# Nanobody binding to ribosome hibernation promoting factor

The target was ribosome hibernation promoting factor from Bacteroidota.

Target sequence: MNYTENYEGIKLDVQAVDIEISDAIQESIRKKIAKLKRHAKKIDSIDVYFKEEANQATNTKSVRMRVGVPGNDVFAQDEGDNWYQLLDNVEDKLVRQLQKK

Starting nanobody, numbered sequentially along the chain: QVQLQESGGGLVQAGGSLRLSCAASGTTSIIDIMGWYRQAPGKEREFVATIYRDGFAFYADSVKGRFTISRDNAKNTVYLQMNSLKPEDTAVYYCAVVLEDDDTQRYWGQGTQVTVSS

In silico complex, binder last:
């Protein structure tokens, strides 16, 4: 499932090739965006890349996220077995980067 | 320390093409993300494209369909093929990478000038 939308002035690009992303996960992404916005003057764009490896017994899921801000952007990723936990961990990393410099 | 060396910039007429390259060295870590950014005089540095190790790529809307990012994982090198160049593409182009084992640290190249004349 893949989609691009304008969410509150932000270009959101979600890529989940051959993966179904539930409405609950999509809602979680939107809540994460709301929190990220509090830590940056302006966010232009957000990329989210969901991937699942069929050939592994554990840590089959990964989330990669880019937050585009004027003058710079920040990246984070995590691997594991739970989409919600991965999104939480990635958000925490992104918040910490946005608070620096 | 990771070192990034851009090449391929120059002066080109509108409608022309250029291919940028950036080789990364000085690390034994796997490079997860490679990308290109640009900064025109008097403007903020802006995102152009990124590519993940598996080859999946994201593009800024302003370059989608005209630019293609690619990478050679064996050489730790990222490329940007720029077609149908416009004067608005004039900028210093920067290479950037993120290592797999420290995704909070981004390394930057020194930049290469691209000038598109009308």
């Amino acid at each position: 499932m893949n989609y691009t939308e304008n969410y509150e002035g932000i270009k959101l690009d979600v890529q989940a090739v051959d993966i179904e992303i539930s409405d609950a996960i999509q809602e979680s992404i939107r809540k994460k965006i709301a929190k990220l916005k509090r830590h940056a003057k302006k966010i232009d764009s957000i990329d989210v890349y969901f991937k699942e490896e069929a050939n592994q017994a554990t840590n089959t899921k990964s989330v990669r996220m880019r937050v585009g801000v004027p003058g710079n952007d920040v990246f984070a990723q995590d691997e594991g077995d739970n989409w919600y936990q991965l999104l939480d961990n990635v958000e925490d990393k992104l918040v910490r980067q946005l608070q620096k410099k | 320390q990771v070192q990034l060396q851009e090449s391929g910039g120059g002066l080109v007429q509108a409608g022309g093409s250029l291919r940028l390259s950036c080789a990364a060295s000085g690390t034994t870590s796997i490079i997860d993300i490679m990308g290109w950014y640009r900064q025109a005089p008097g403007k903020e540095r802006e995102f152009v494209a990124t590519i993940y190790r598996d080859g999946f790529a994201f593009y800024a809307d302003s370059v989608k369909g005209r630019f293609t990012i690619s990478r050679d994982n064996a050489k730790n090198t990222v490329y940007l093929q720029m077609n149908s160049l416009k004067p608005e593409d004039t900028a210093v182009y920067y290479c950037a990478v993120v290592l797999e084992d420290d995704d909070t640290q981004r390394y930057w190249g020194q930049g290469t000038q691209v000038t598109v004349s009308s």

All structures and outcomes described here are computational predictions, and none was tested experimentally.

## CDR1 beside the target's Phe75

The first round introduced Ile33Leu, which the prediction placed above the starting sequence. Both side chains rested against target Phe75, in a strand, so leucine's different branching may simply have suited the ring better. Nearby, target Arg64 exchanged its salt bridge with binder Asp32 for one with binder Asp54. The variant became the parent sequence, the basis for further swaps.

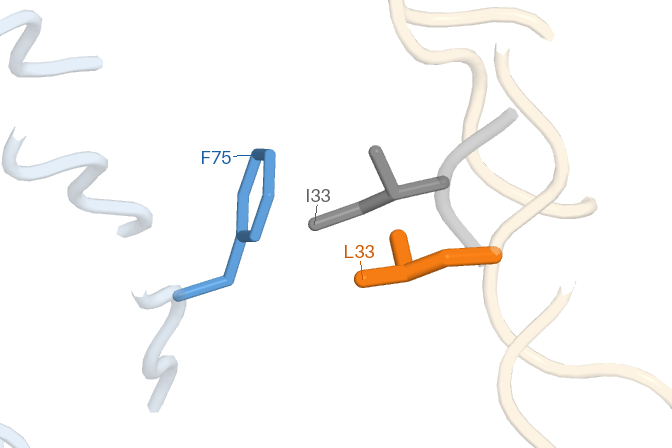
Ile33Leu beside target Phe75, with the old side chain in gray, the new one in orange and target residues in blue. Throughout, dashed lines are the polar contacts of just the one model drawn; a bond that most other predictions lack is treated as absent in the text.

## CDR2 across the target's strands

The binder bearing Phe58Leu was predicted to hold the target less well than the parent sequence. Phenylalanine had spanned target Asp47, Tyr49, Arg64, Arg66 and Phe75, whereas leucine reached only Asp47 and Arg66. A broad, flat ring probably covered this surface better, and Phe58 stayed.

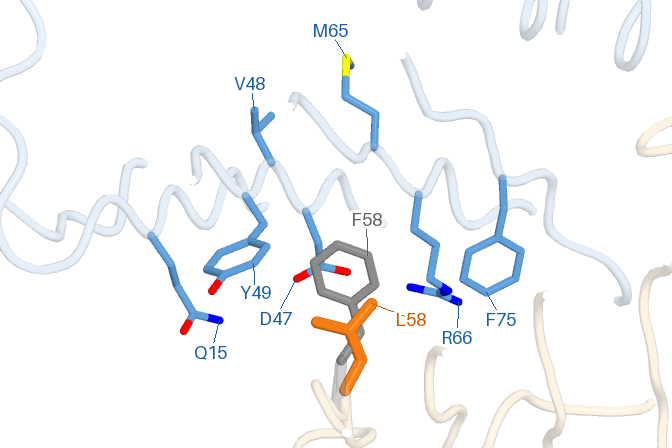
Phe58Leu among target Asp47, Tyr49, Arg66 and Phe75.

After Phe56Gly, predicted binding was essentially unchanged. The ring had lain against target Gln15 and Tyr49, which glycine scarcely reached. The binder shifted and regained the salt bridge from its Asp32 to target Arg64, perhaps offsetting the loss. The swap was not adopted in this round.

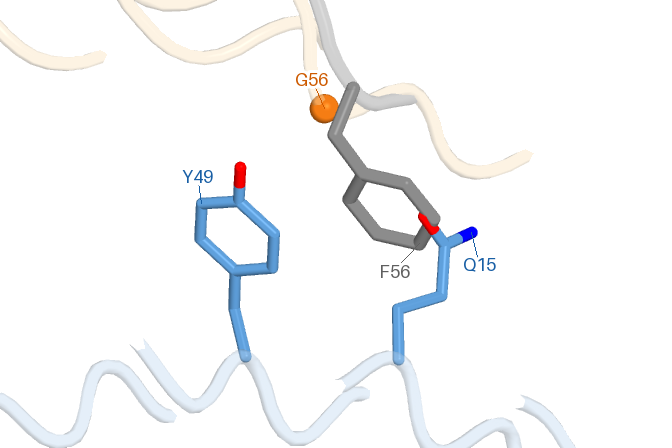
Phe56Gly near target Gln15 and Tyr49, with the old binder laid onto the new pose.

Phe56Thr presumably left the binder on par with the parent sequence. Threonine kept both of the ring's contacts, and its hydroxyl added a hydrogen bond to target Tyr49. The pose moved, however, and binder Thr50 and Tyr52 lost their contacts with target Phe75 and Gln77, respectively. With no net gain, the parent sequence stood.

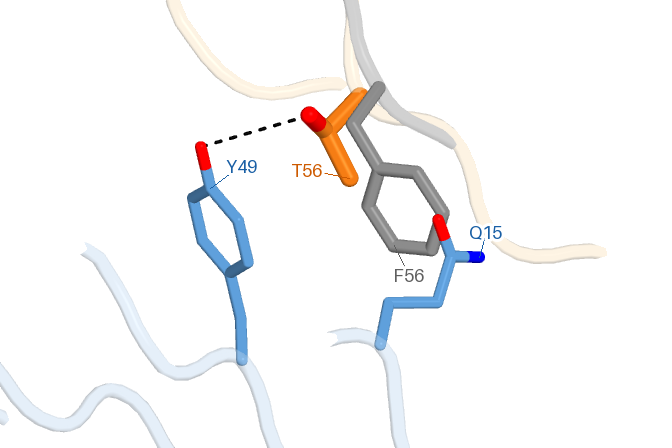
Phe56Thr near target Gln15 and Tyr49, with the old binder laid onto the new pose.

With Asp54Gln, expected affinity fell below that of the parent sequence. Aspartate had formed salt bridges with target Lys51 and Arg64, while neutral glutamine merely leaned on Lys51 in a shifted pose. This basic patch appeared to favor a negative charge, and Asp54 was retained.

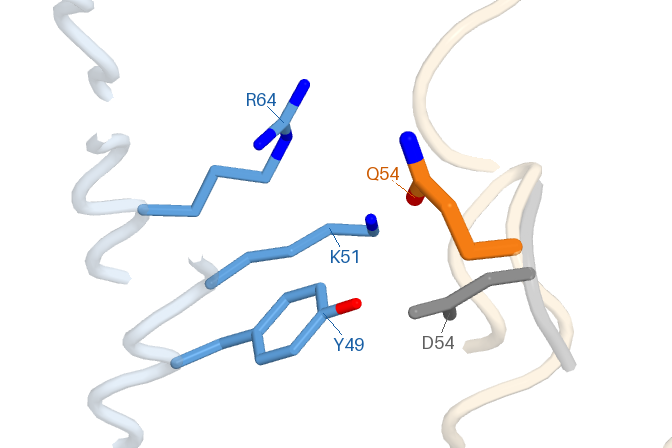
Asp54Gln near target Tyr49, Lys51 and Arg64, with the old binder laid onto the new pose.

The prediction for Phe56Leu placed it far below the parent sequence. The ring's packing against target Gln15 and Tyr49 gave way to a complex that could not be modelled reliably. Lost bulk was an unlikely cause, since glycine and threonine had been tolerated, and the contacts offered no other explanation. The swap was discarded.

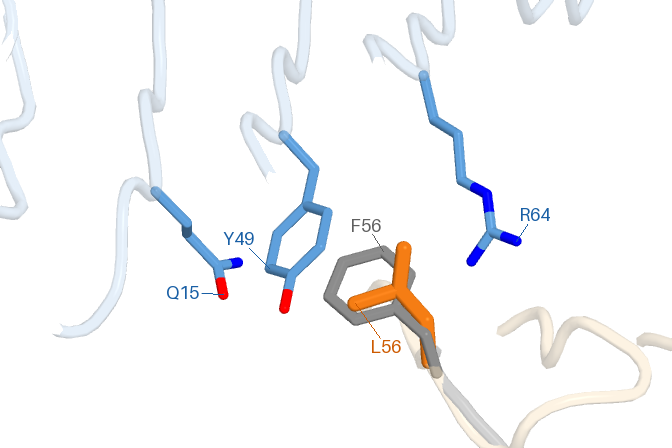
Phe56Leu near target Gln15, Tyr49 and Arg64.

## CDR2 and CDR3 along the strand surface

The binder carrying Phe56Tyr, Phe58Tyr and Arg106Leu was predicted to bind far more weakly than the parent sequence. In a shifted pose, binder Tyr56 traded target Gln15 for Val17. Binder Tyr58 left target Tyr49, Arg64, Arg66 and Phe75, settling by Asp13, Gln15 and Asp47 and hydrogen bonding to the backbone of Val48. In CDR3, Leu106 touched target Asp73 but lacked arginine's salt bridge and hydrogen bond to it. No single swap could be blamed, and none was kept.

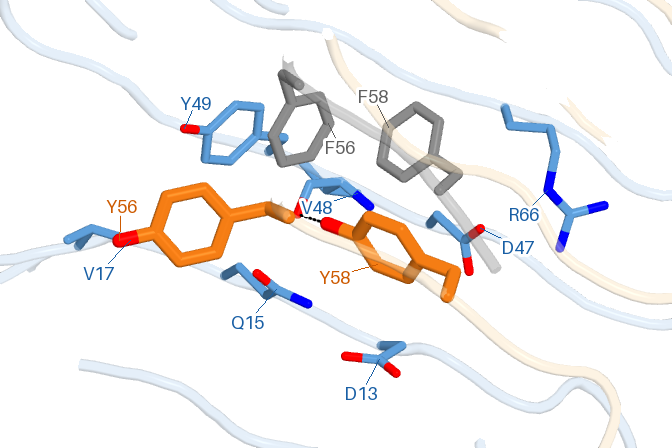
Phe56Tyr and Phe58Tyr near target Asp13, Gln15, Val17, Asp47, Val48 and Tyr49.

Modelled binding after Phe58Met was greatly reduced. Of the broad patch beneath the ring, methionine retained only target Phe75. As with leucine, hydrophobic character alone seemed insufficient, and the parent sequence was unchanged.

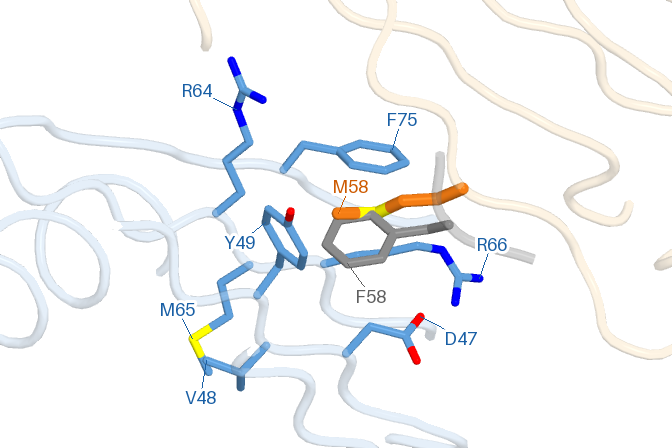
Phe58Met among target Asp47, Tyr49, Arg64, Arg66 and Phe75.

Together, Tyr52Met, Asp54Asn and Phe58Ile made the binder far inferior in predicted binding. They removed a ring lying on target Arg64 and Gln77, the charge paired with target Lys51 and Arg64, and the ring at binder position 58. No dependable pose emerged, and the individual effects could not be separated. All three were set aside.

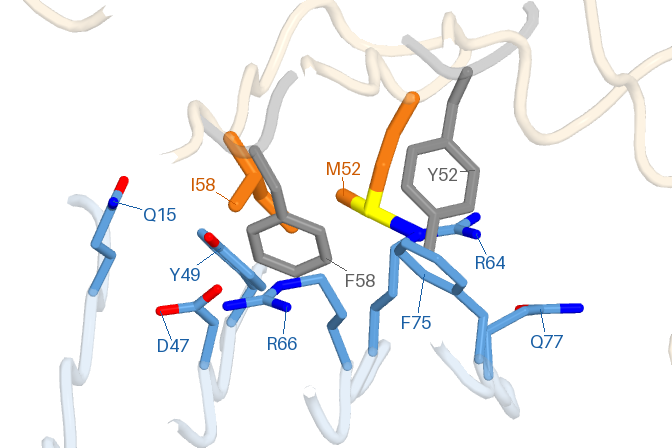
Tyr52Met and Phe58Ile near target Asp47, Tyr49, Arg64, Phe75 and Gln77.

With Asp103Arg, Thr104Ala and Arg106Tyr, all in CDR3, expected affinity rose above that of the parent sequence. Binder Asp103 had formed a salt bridge with target Arg96. Arginine instead lay along target Phe75 and Gln77 and hydrogen bonded to the latter, despite approaching the like charge of target Arg64. Binder Ala104 rested on helical Gln97 of the target, where threonine had only grazed Arg96 and Lys100. Binder Tyr106 replaced arginine's polar bonds to target Asp73 with packing across Asp73, Val74 and Phe75.

The pose also shifted, bringing binder Asp32 against target Arg64 and Phe75. Fuller enclosure of Phe75 may have explained the gain, although the credit belonged to the swaps as a group. This variant became the parent sequence.

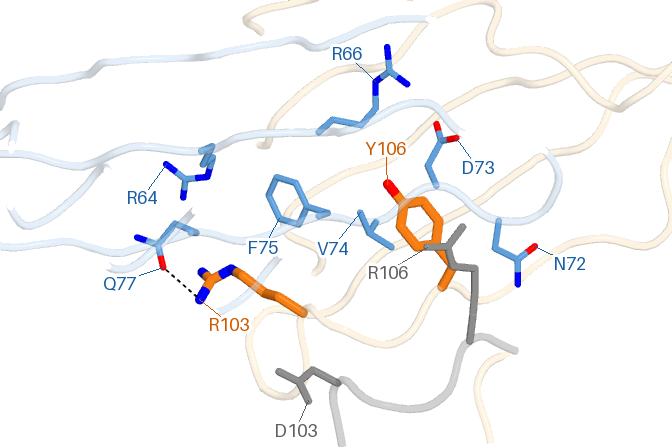
Asp103Arg and Arg106Tyr near target Arg64, Asp73, Val74, Phe75 and Gln77.

Phe58His was placed far below this parent sequence in predicted binding. The phenyl ring had by then settled on target Asp13, Gln15, Asp47 and Tyr49, whereas the histidine variant could not be positioned with confidence. A smaller, more polar ring was apparently no substitute, and Phe58 remained.

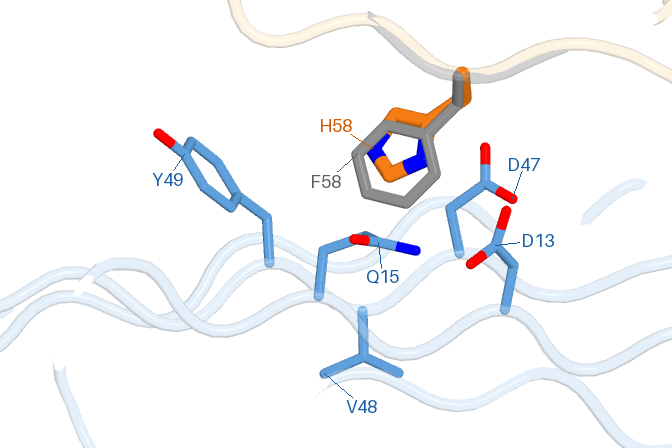
Phe58His near target Asp13, Gln15, Asp47 and Tyr49, with the variant laid onto the earlier pose.

## The loops around the target's Tyr49, Arg64 and Phe75

The binder bearing Asp32Glu in CDR1 was expected to attach much less well than the parent sequence. Aspartate had paired with target Arg64 and touched Phe75, but glutamate only brushed target Gln77. The binder moved, and its Tyr52 lost target Tyr49 and Phe75. Since the charge was conserved, the added length was the likely difficulty. The swap was rejected.

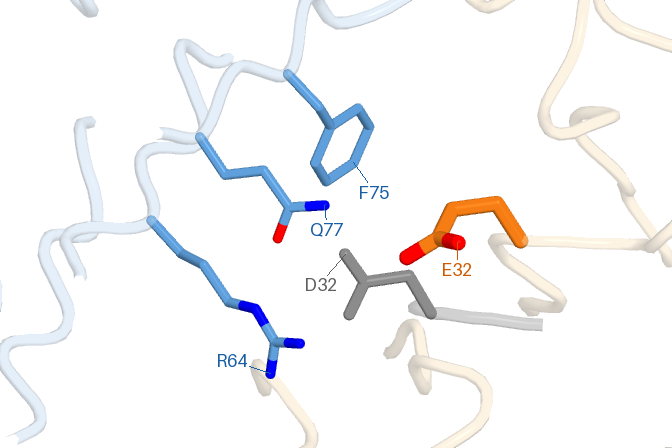
Asp32Glu near target Arg64, Phe75 and Gln77.

After Tyr52Asp, Phe56Met and Phe58Lys, computed binding dropped sharply. The three CDR2 rings had together covered target Asp13, Gln15, Val17, Asp47, Tyr49, Arg64 and Phe75, and no reliable pose was found without them. Placing charges on this packed surface was plausibly costly, but no swap was isolated and none was carried forward.

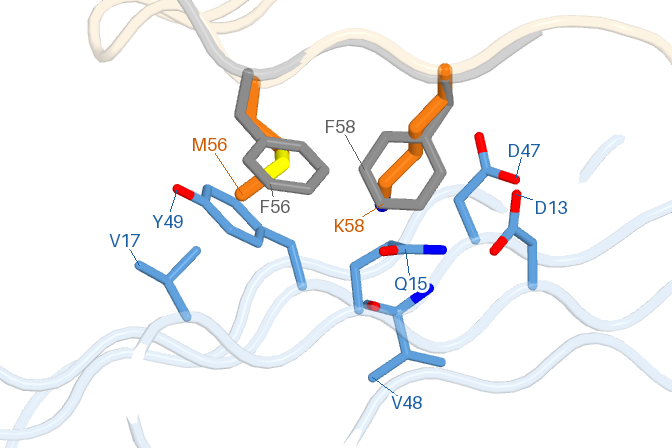
Phe56Met and Phe58Lys near target Asp13, Gln15, Val17, Asp47 and Tyr49, with the variant laid onto the earlier pose.

In predicted binding, Arg103Gly left the binder far inferior to the parent sequence. Glycine made a backbone hydrogen bond to target Gln97, but arginine's contacts with target Phe75 and Gln77 disappeared. As the pose shifted, binder Asp32 also lost target Arg64 and Phe75. The long side chain thus appeared to steady this region, although greater loop flexibility may also have mattered. Arg103 was kept.

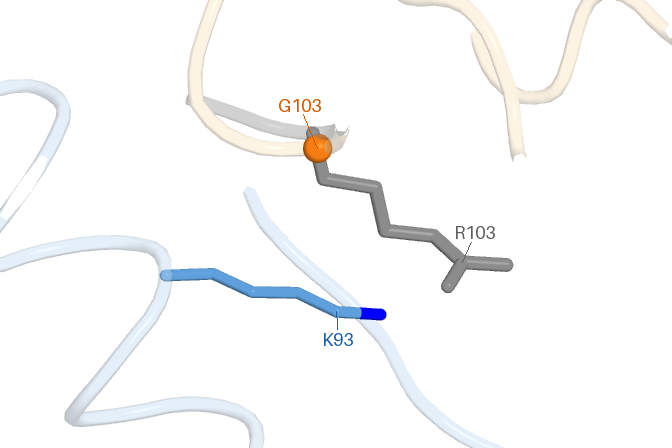
Arg103Gly near target Lys93, with the old binder laid onto the new pose.

Expected affinity after Tyr52Arg was greatly diminished. Tyrosine had packed against target Tyr49, Arg64 and Phe75, and the arginine variant yielded no trustworthy pose. Losing the ring while adding positive charge beside target Arg64 was a plausible cause. The parent sequence again stood.

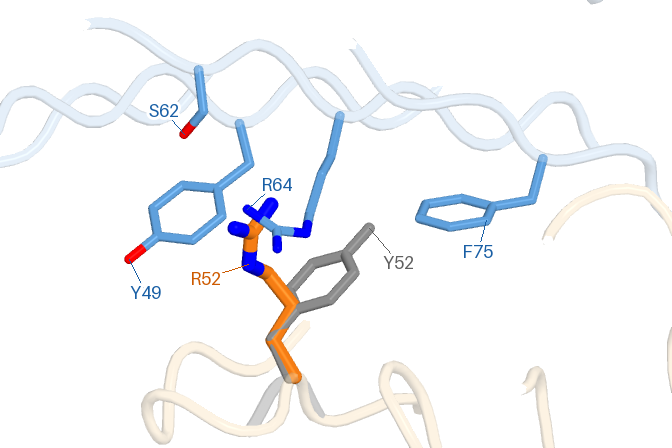
Tyr52Arg near target Tyr49, Arg64 and Phe75, with the variant laid onto the earlier pose.

Phe56Gly, made this time in the parent sequence with the altered CDR3, was predicted to surpass it. The ring's packing on target Gln15, Val17 and Tyr49 shrank to a glancing contact with Tyr49, but the backbone of binder Ala57 gained a hydrogen bond to target Gln15. Glycine may have let the loop approach the strand more closely. Its earlier neutral result suggested that the benefit depended on the rest of the binder. The variant became the parent sequence.

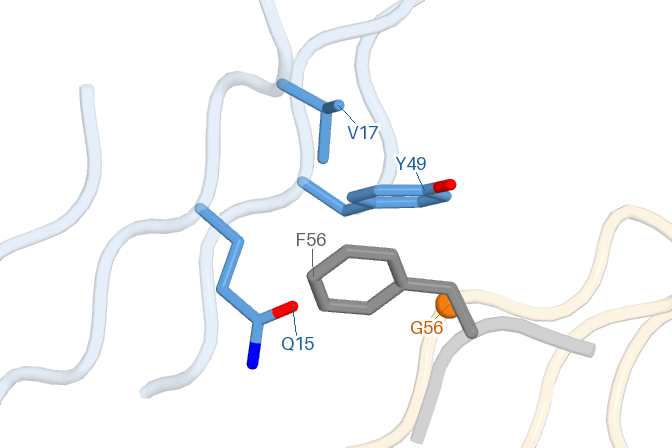
Phe56Gly near target Gln15, Val17 and Tyr49.

The binder bearing the reversion Leu33Ile was predicted to bind less well than the parent sequence. Isoleucine still touched target Phe75, but binder Asp32 and Val98 lost contact with that ring, and binder Arg103 lost its hydrogen bond to target Gln77. Leucine's shape seemed to let its neighbors fit better, and it was retained.

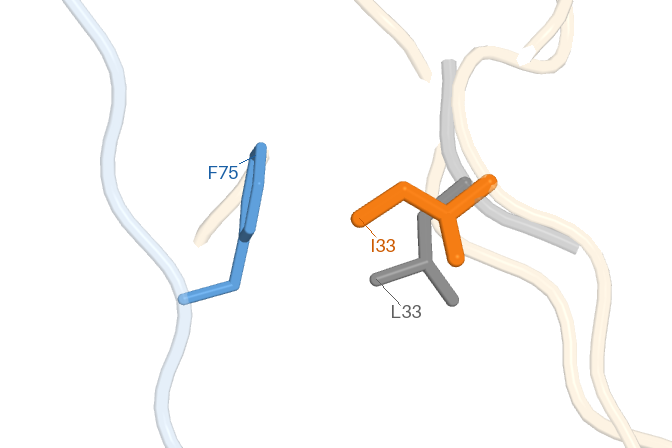
Leu33Ile beside target Phe75.

## The resulting interface

The best design carried Ile33Leu, Phe56Gly, Asp103Arg, Thr104Ala and Arg106Tyr. It was predicted to bind far better than the starting nanobody, with a confidently modelled interface.

Final sequence: QVQLQESGGGLVQAGGSLRLSCAASGTTSIIDLMGWYRQAPGKEREFVATIYRDGGAFYADSVKGRFTISRDNAKNTVYLQMNSLKPEDTAVYYCAVVLEDDRAQYYWGQGTQVTVSS

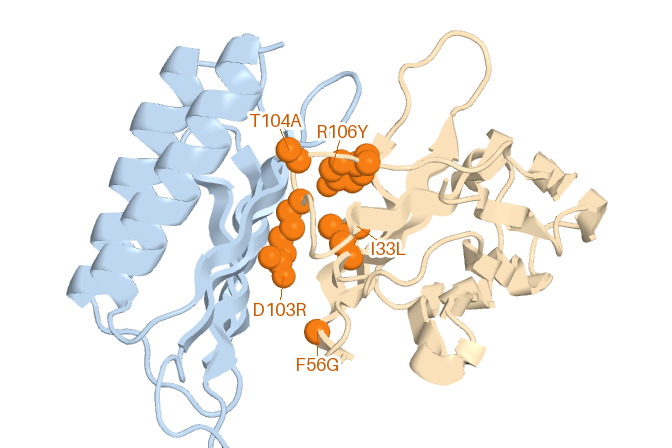
The whole final complex, with the target in pale blue, the binder in pale orange and side chains that differ from the start as orange spheres.

The predictions favored a binder that enclosed target Phe75, here with Asp32, Leu33, Tyr52, Val98, Arg103 and Tyr106. Leucine was preferred to isoleucine at binder position 33, and arginine to glycine at 103, while Ala104 and Tyr106 were supported only as part of a group. On the adjoining strands, the models favored phenylalanine at binder position 58 and tyrosine at 52, both against target Tyr49, with a short acid at 32 for target Arg64 and an acid at 54 for target Lys51. Position 56 needed no ring, and glycine served best once CDR3 had changed.

The swaps to avoid, according to these predictions, were those that replaced Phe58 with an aliphatic or smaller polar side chain, put a positive charge at 52 or leucine at 56, lengthened Asp32, neutralized Asp54 or removed the side chain of Arg103.